# Substitutions in an antibody Fv against a Chloroflexota SCP2 domain

The most distinctive residue at this site is an aspartate on a β-strand, an isolated acid among lysines, an arginine and largely hydrophobic helical surfaces. It belongs to the target, an SCP2 domain-containing protein from Chloroflexota, and the binder is an antibody Fv. All structures and binding outcomes here are computed, not measured.

Target sequence, possibly one domain of the protein: MSYKFPSPEWVKAFEEQINSSDAYANAAKTWEGDITLIIDGGPAIYLDLWHGKCRAAEYLTDPHAKNPEFKITADIEKWKKVLAGKLDPVQGMVTRQLKLDGNLVKIMKNVKAAQELVRCATRVPTTFE

Starting Fv: VH: EVQLVQSGAEVKKPGASVKVSCKASGYTITDYEMHWVRQAPGQGLEWIGGIFILLDLRFYRRKFQGRVTMTADTSTSTVYMELSSLRSEDTAVYYCARELIVTDNQERYWGQGTLVTVSS VL: DVQVTQSPSSLSASVGDRVTITCRSSQSLLRVSNVNLLSWYLHKPGKAPQLLIYEGSTRASGVPDRFSGSGSGTDFTLTISSLQPEDFATYYCQQQDDAPETFGQGTKVEIK

This is the structural model for those sequences.
Amino acid sequence: MSYKFPSPEWVKAFEEQINSSDAYANAAKTWEGDITLIIDGGPAIYLDLWHGKCRAAEYLTDPHAKNPEFKITADIEKWKKVLAGKLDPVQGMVTRQLKLDGNLVKIMKNVKAAQELVRCATRVPTTFE
Amino acid sequence: EVQLVQSGAEVKKPGASVKVSCKASGYTITDYEMHWVRQAPGQGLEWIGGIFILLDLRFYRRKFQGRVTMTADTSTSTVYMELSSLRSEDTAVYYCARELIVTDNQERYWGQGTLVTVSS
Amino acid sequence: DVQVTQSPSSLSASVGDRVTITCRSSQSLLRVSNVNLLSWYLHKPGKAPQLLIYEGSTRASGVPDRFSGSGSGTDFTLTISSLQPEDFATYYCQQQDDAPETFGQGTKVEIK
């Protein structure tokens, strides 16, 4: 069963991957901060991340519906590269391929958590349209 | 108080290399990007590239790729830019500038500039 | 690469004049935090560039209030409300939204 990226069903599957990952739980055990992942010109994905858990994940048709600590914006082609493992999320933010609004230094000091979060996303069976 | 102090003027022959230093004080250099900008005589400002020390990342303008190298020495709080295979067109004043683009954006600080002259 | 284009490329003005310089970007510089990643600089020969305006409209520390920035997205304006003798210089806009961080070609403001 594959989930269309992005969709409410994809976001729910992503939440399940995060909350079932021992690797993410360990890498993100001290992390406190919510994030909205924004597809430029499109919808967004809100994640309430706390101490190795995703407490809520929401598909947003209005990318500004939440006021998270971090917003990360890129077009769909950049998100496809992230999901394919062809764009490291942290390097993508430093080089502005992923446009971060928030404290970059806090993310840089938690590189493993960011990478494990992306690994959770890569485990969601995904189709694009 | 943030200060960026650059090394002195250099005169080089075509084909040589130059290494310009930028010594930072008043902040932690691993927390910010250091960018390099130059101005050739009669020309506008031109961005060369940047370094983010915390992740050991470098990002260069395509025209300088292969000729420019940026490094840092955290023990002396100094960033370096080395430009190789110098040409007369590389004659310029070279500036370092501290930058980090986030929602709590801060004022940018510039070094005093370093004149590099490439004489044929 | 993101292109930023200034207008005019030069102008002549007298002390006391109101001066406006425009900057147009090939893409929106407005981040989702409602911050425009566009800066304005003053540059005189032999000196480092002086930051005047950042984030589209915020004056840098120590910059006189005769300097103001306005605009959003792709269109930006630097205004000098009453030109002073020290304001004769070349002015640059710079976008910082995407790498490479590109400068406009410059606007030289000359004494009439």

Numbering runs sequentially along each chain, without an antibody numbering scheme. At the start, heavy F52, L54, L55 and L57 in CDR-H2 cover a helical patch formed by target V90, Q91, V94 and M108. Light R31 and S33 in CDR-L1 meet the aspartate, target D101. Light D97 pairs with target K99, while heavy E33 and light E101 pair with target R96. Each design is compared with the parent sequence, meaning the best one so far.

## Design 1: heavy D31→Y

Heavy D31→Y is predicted to strengthen binding. The original CDR-H1 aspartate only grazes target V105, whereas tyrosine lies against target M108 and K109. Heavy Y32 also gains contact with target V105, and heavy L55 with target Q91. An aromatic ring probably suits the methionine and the hydrocarbon stem of the lysine better than a short carboxylate does. Heavy Y31 joins the parent sequence.

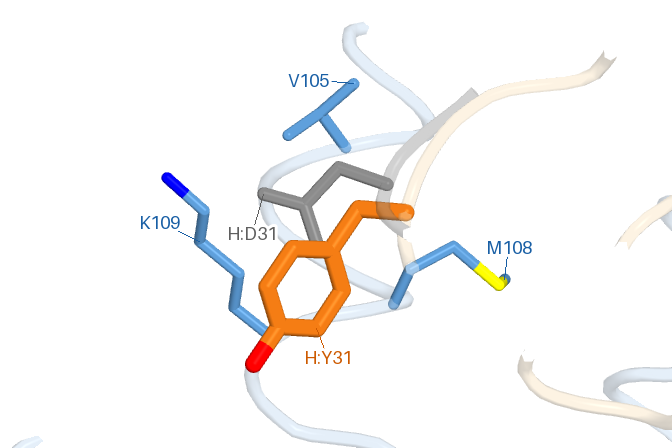
Heavy D31→Y near target V105, M108 and K109, with the old binder laid onto the new pose, the old side chain gray, the new one orange and target residues blue. Throughout, dashed lines are the polar contacts of just the one model drawn; the text follows the consensus of the predictions, so the two can differ.

## Design 2: light R31→Y

With light R31→Y, predicted affinity decreases sharply. The arginine forms a salt bridge with target D101, hydrogen-bonds to the backbone of target L100 and rests against target K99 despite their like charges. The variant has no reliable pose, so its contacts are unknown, though removing the charge opposite target D101 is a plausible cause. The parent sequence stays.

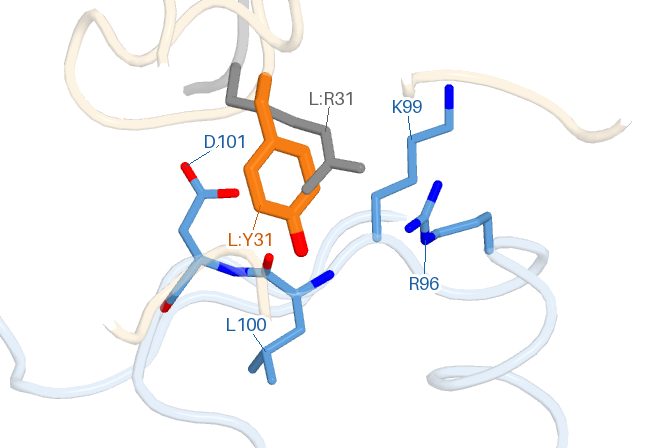
Light R31→Y laid onto the earlier pose, beside target R96, K99, L100 and D101.

## Design 3: heavy L55→Y + light S33→Y

Heavy L55→Y + light S33→Y scores far below the parent sequence and is dropped. Before the change, heavy L55 sits against target V90 and Q91, and light S33 hydrogen-bonds to target D101 through both backbone and side chain. Tyrosine could be too bulky at either site, but the variant cannot be placed with confidence, and the two effects cannot be separated.

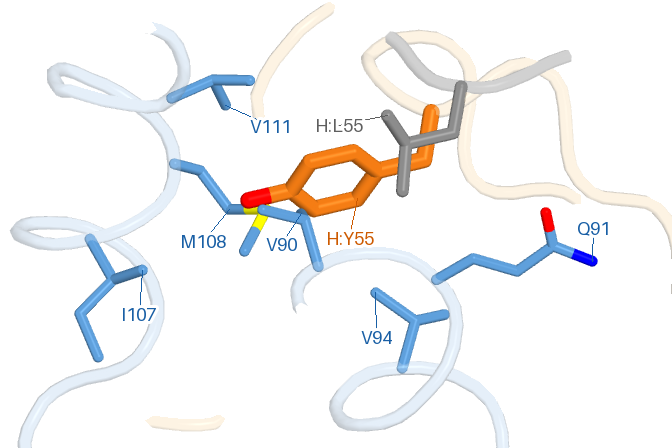
Heavy L55→Y laid onto the earlier pose, among target V90, Q91, V94, I107, M108 and V111.

## Design 4: light D97→Y

Light D97→Y is predicted to be deleterious. This CDR-L3 position trades its salt bridge with target K99 for simple packing against the lysine. Neighbouring light D98 takes over the bridge, while light S33 loses its backbone hydrogen bond to target D101. The replacement bridge apparently does not compensate, which suggests that the placement of the acid matters. Light D97 is retained.

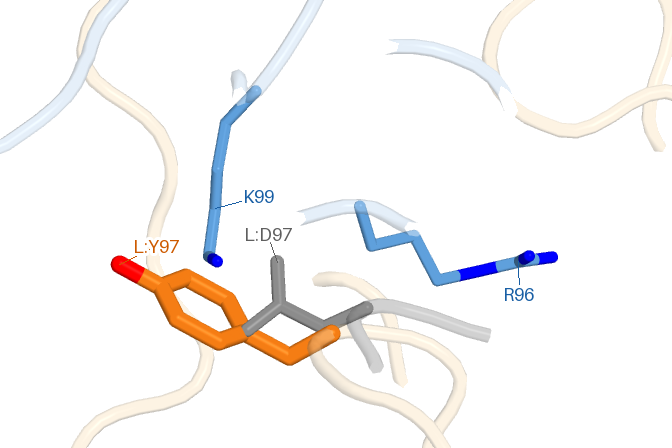
Light D97→Y with target R96 and K99.

## Design 5: heavy F52→M + heavy I101→F

The modelled interface improves with heavy F52→M + heavy I101→F. Methionine keeps the contacts that heavy F52 makes with target V94 and M108. In CDR-H3, heavy I101 packs against target V94 and R96, while its replacement only brushes target R96, L100, G102 and L104. Light D97 also gains a backbone hydrogen bond to target K99.

A flexible methionine and a broader ring may let the Fv settle differently, but the contacts offer no clear explanation, and neither substitution can be credited alone. Both are carried forward.

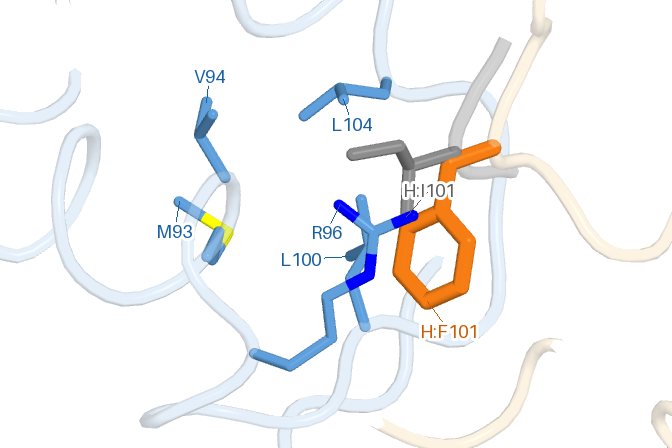
Heavy I101→F among target M93, V94, R96, L100 and L104.

## Design 6: heavy V102→N

Heavy V102→N is predicted to weaken binding. Valine fits against target G102, N103 and L104. Asparagine keeps only the leucine contact, and heavy T103 loses its packing against target D101. A polar amide is costly to shield from water without a hydrogen-bond partner, which may explain the preference for valine. The parent sequence is unchanged.

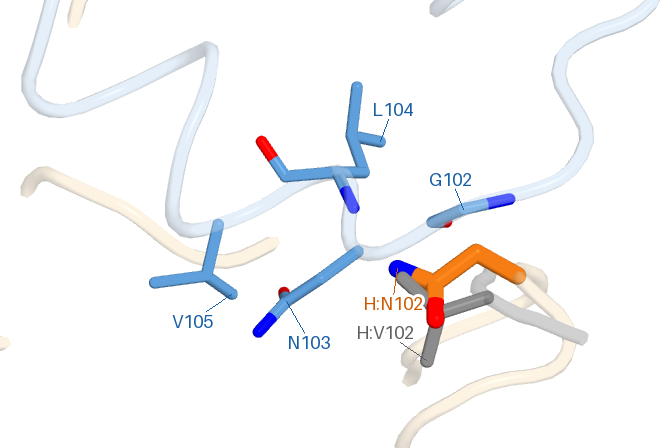
Heavy V102→N beside target G102, N103, L104 and V105.

## Design 7: heavy T103→G

Heavy T103→G is predicted to be roughly neutral. Threonine touches target D101, while glycine has no persistent target contact. Heavy V102 gains target D101 and loses target N103, heavy E99 gains a salt bridge to target R96, and heavy L100 loses target V105. These shifts may cancel, or the threonine may simply contribute little. The substitution is not adopted.

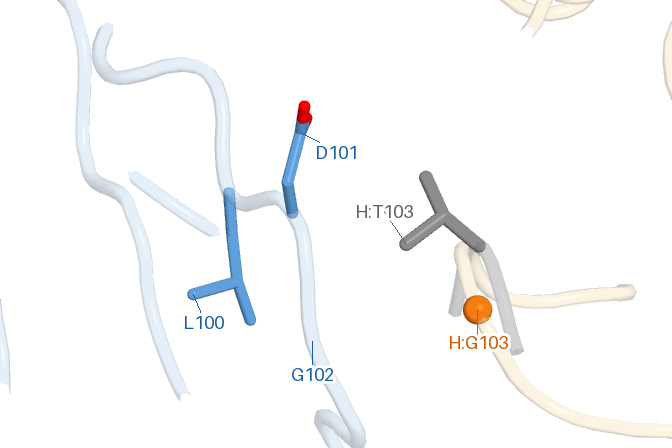
Heavy T103→G next to target L100, D101 and G102.

## Design 8: light R31→L

The modelled interface deteriorates severely with light R31→L. Leucine still lies against target K99, but makes neither the salt bridge to target D101 nor the hydrogen bond to target L100. Light V32 leaves target K71 and gains contact with target T73 and a backbone hydrogen bond to target H64. Light S33 loses its backbone bond to target D101, and heavy V102 loses target N103. Hydrophobic contact alone seems unable to hold CDR-L1 in place, and the arginine stays.

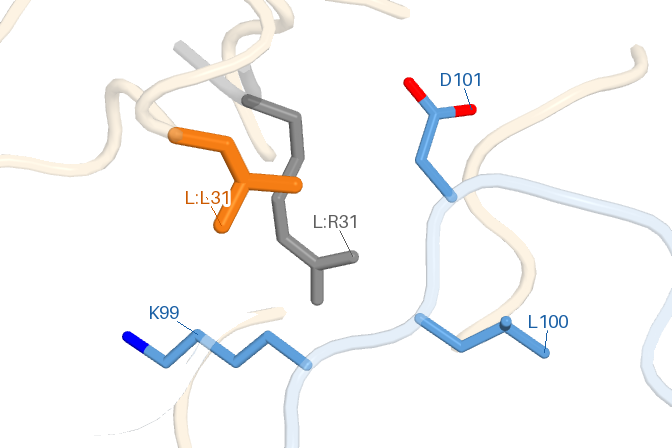
Light R31→L with target K99, L100 and D101.

## Design 9: light R31→Y + light D98→Y

Light R31→Y + light D98→Y is predicted to be strongly deleterious. Light Y31 contacts target R96 and K99 and preserves the hydrogen bond to target L100, but cannot form the salt bridge to target D101. Light position 98 stays peripheral, skimming target R96 and K99 before and only R96 afterwards. Heavy M52 and L57 both lose target V94, and heavy E33 loses its bridge to target R96, so the disturbance appears to spread across the interface. Neither substitution is kept.

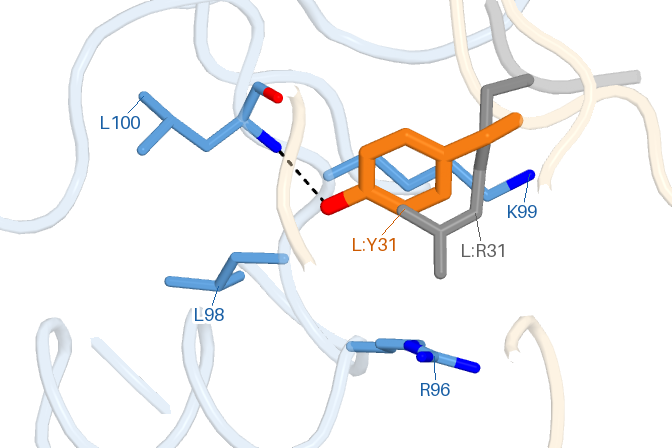
Light R31→Y near target R96, L98, K99 and L100, with the old binder laid onto the new pose.

## Design 10: light D97→M

Light D97→M brings a large decrease in predicted affinity and is discarded. The aspartate holds target K99 by a salt bridge and a backbone hydrogen bond, and no dependable pose emerges for methionine. Since tyrosine also scores below aspartate here, the likely preference is for a short, negatively charged side chain facing the lysine.

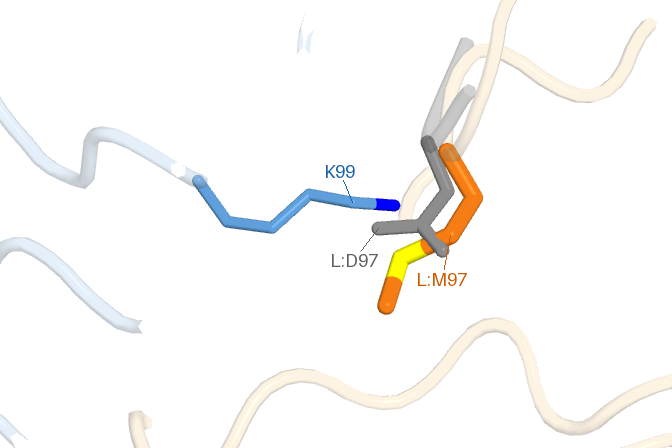
Light D97→M laid onto the earlier pose, beside target K99.

## Design 11: light A99→V

Light A99→V scores above the parent sequence. Alanine in CDR-L3 makes glancing contact with target R96, and valine extends that marginally to target T95. Meanwhile, heavy E33 loses its salt bridge to target R96, heavy V102 loses target N103, and heavy T103 loses target D101. Light R31 also ends up near the like charge of target R96. These contacts do not explain the gain. Light V99 enters the parent sequence.

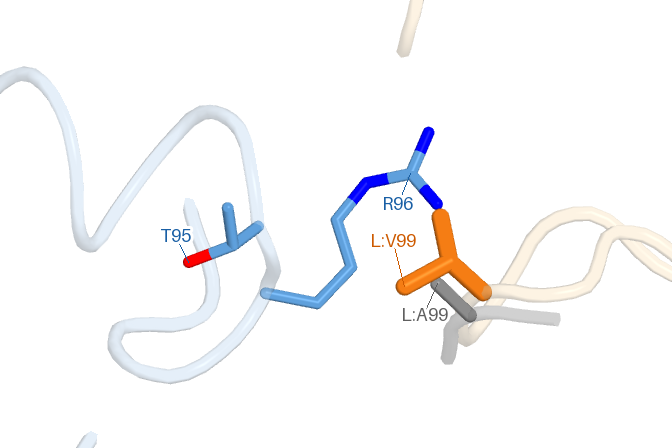
Light A99→V with target T95 and R96.

## Design 12: heavy L57→F + light R31→Y

Heavy L57→F + light R31→Y is predicted to weaken binding greatly. Phenylalanine keeps the leucine's contacts with target Q91 and V94 and adds target T95. Light Y31 retains target K99 and the hydrogen bond to target L100, but gives up target D101. Light S33 also loses its packing and backbone bond to that aspartate, while light V32 shifts from target K71 towards target K99 and D101.

The missing salt bridge is a likely contributor, and the effect of heavy F57 alone remains unknown. The pair is not carried forward.

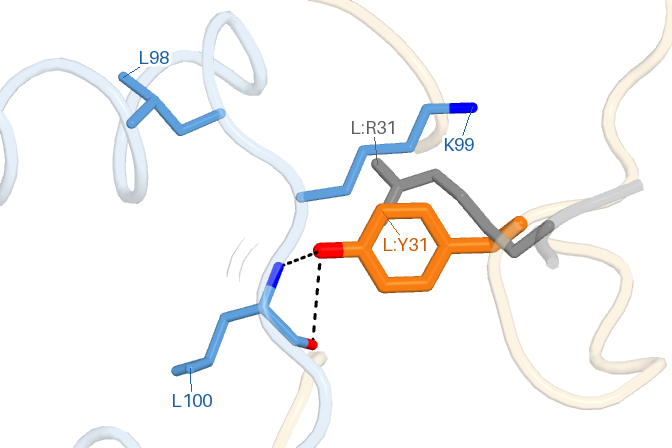
Light R31→Y beside target L98, K99 and L100, with the old binder superimposed on the new pose.

## Design 13: light R31→Y

On the current parent sequence, light R31→Y alone decreases predicted affinity. Tyrosine again keeps target K99 and the hydrogen bond to target L100 while losing target D101, which points to the charge pair as the feature it cannot replace. CDR-H2 rearranges too: heavy L55 trades target M108 for V94, heavy F59 trades target V94 for T95, and heavy L57 loses target V94. The penalty is milder than in design 2, but light R31 remains.

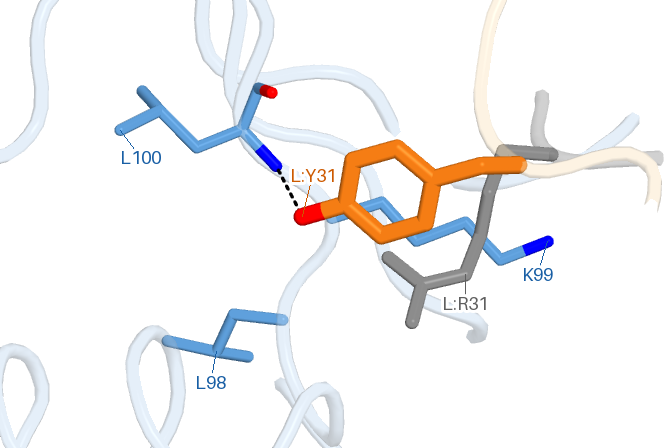
Target L98, K99 and L100 around light R31→Y, with the old binder laid onto the new pose.

## Design 14: light V32→I

Light V32→I scores about level with the parent sequence. Both side chains rest against target I38 and K71, and the longer isoleucine also reaches target H64. There seems to be room for another carbon but little to gain from it, and valine is kept.

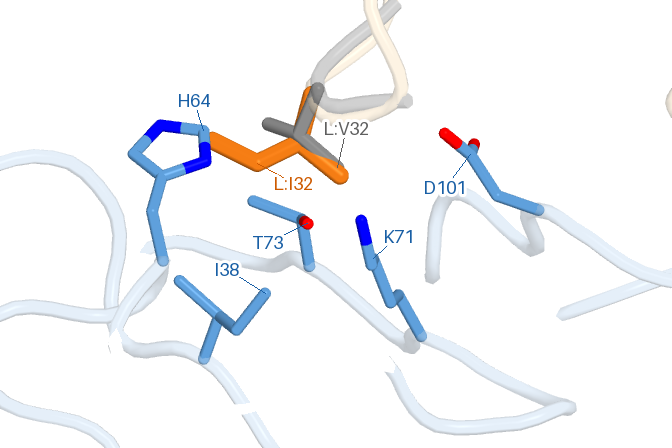
Light V32→I among target I38, H64, K71, T73 and D101.

## Design 15: light R31→Y + light V32→I

With light R31→Y + light V32→I, the modelled interface deteriorates. Tyrosine packs against target R96 and K99, keeps the bond to target L100 and adds a backbone hydrogen bond to target K99, but the salt bridge to target D101 is gone. Light position 32 moves from target I38 and K71 to target K99 and D101. Heavy L55 exchanges target M108 for V94, which heavy L57 and F59 both lose. The new contacts apparently cannot offset the lost charge pair and shifted packing, and neither substitution is adopted.

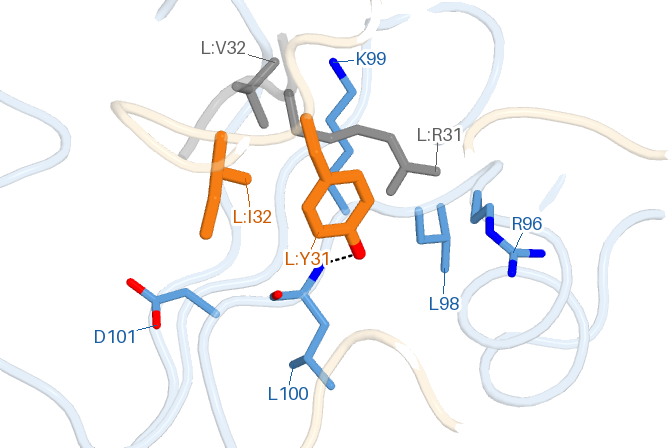
Light R31→Y + light V32→I near target R96, L98, K99, L100 and D101, with the old binder laid onto the new pose.

## The resulting Fv

The best overall is design 11, carrying heavy D31→Y + heavy F52→M + heavy I101→F + light A99→V. It scores far above the starting Fv, and its interface is predicted with confidence.

Its sequence: VH: EVQLVQSGAEVKKPGASVKVSCKASGYTITYYEMHWVRQAPGQGLEWIGGIMILLDLRFYRRKFQGRVTMTADTSTSTVYMELSSLRSEDTAVYYCARELFVTDNQERYWGQGTLVTVSS VL: DVQVTQSPSSLSASVGDRVTITCRSSQSLLRVSNVNLLSWYLHKPGKAPQLLIYEGSTRASGVPDRFSGSGSGTDFTLTISSLQPEDFATYYCQQQDDVPETFGQGTKVEIK

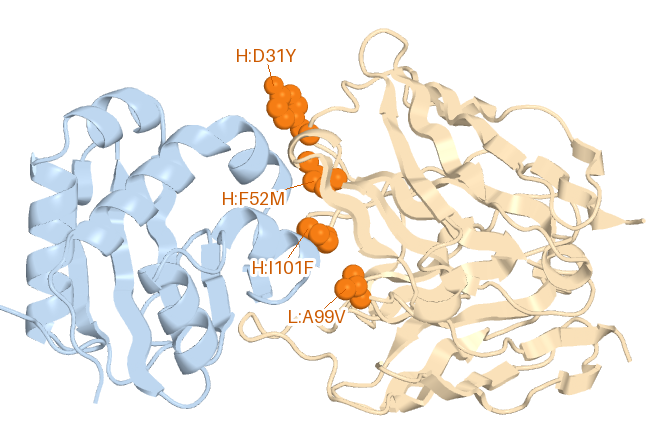
The whole final complex, with the target pale blue, the binder pale orange and side chains that differ from the start as orange spheres.

## What this target wants from a binder

Along the target's strand, the predictions favor precisely placed complementary charges. Light R31 pairs with target D101, supported by hydrogen bonds from light S33, and light D97 pairs with target K99. Light E101 keeps its bridge to target R96, although no substitution tests it.

Over the helices, they favor aromatic and hydrophobic side chains. Heavy Y31 covers target M108 and K109, and heavy M52, L54, L55, L57 and F59 cover the patch around target V90, V94 and M108. Heavy F101, tested only together with heavy M52, ends up against target R96 and L104. Valine is preferred over asparagine at heavy 102 and, for unclear reasons, over alanine at light 99. Glycine at heavy 103 and isoleucine at light 32 are each tolerated without predicted benefit.

The predictions argue against uncharged replacements at light 31 or 97, and against putting tyrosines at heavy 55 and light 33 together. They favor adding nonpolar contact while leaving the light chain's charge pairs with target D101 and K99 intact.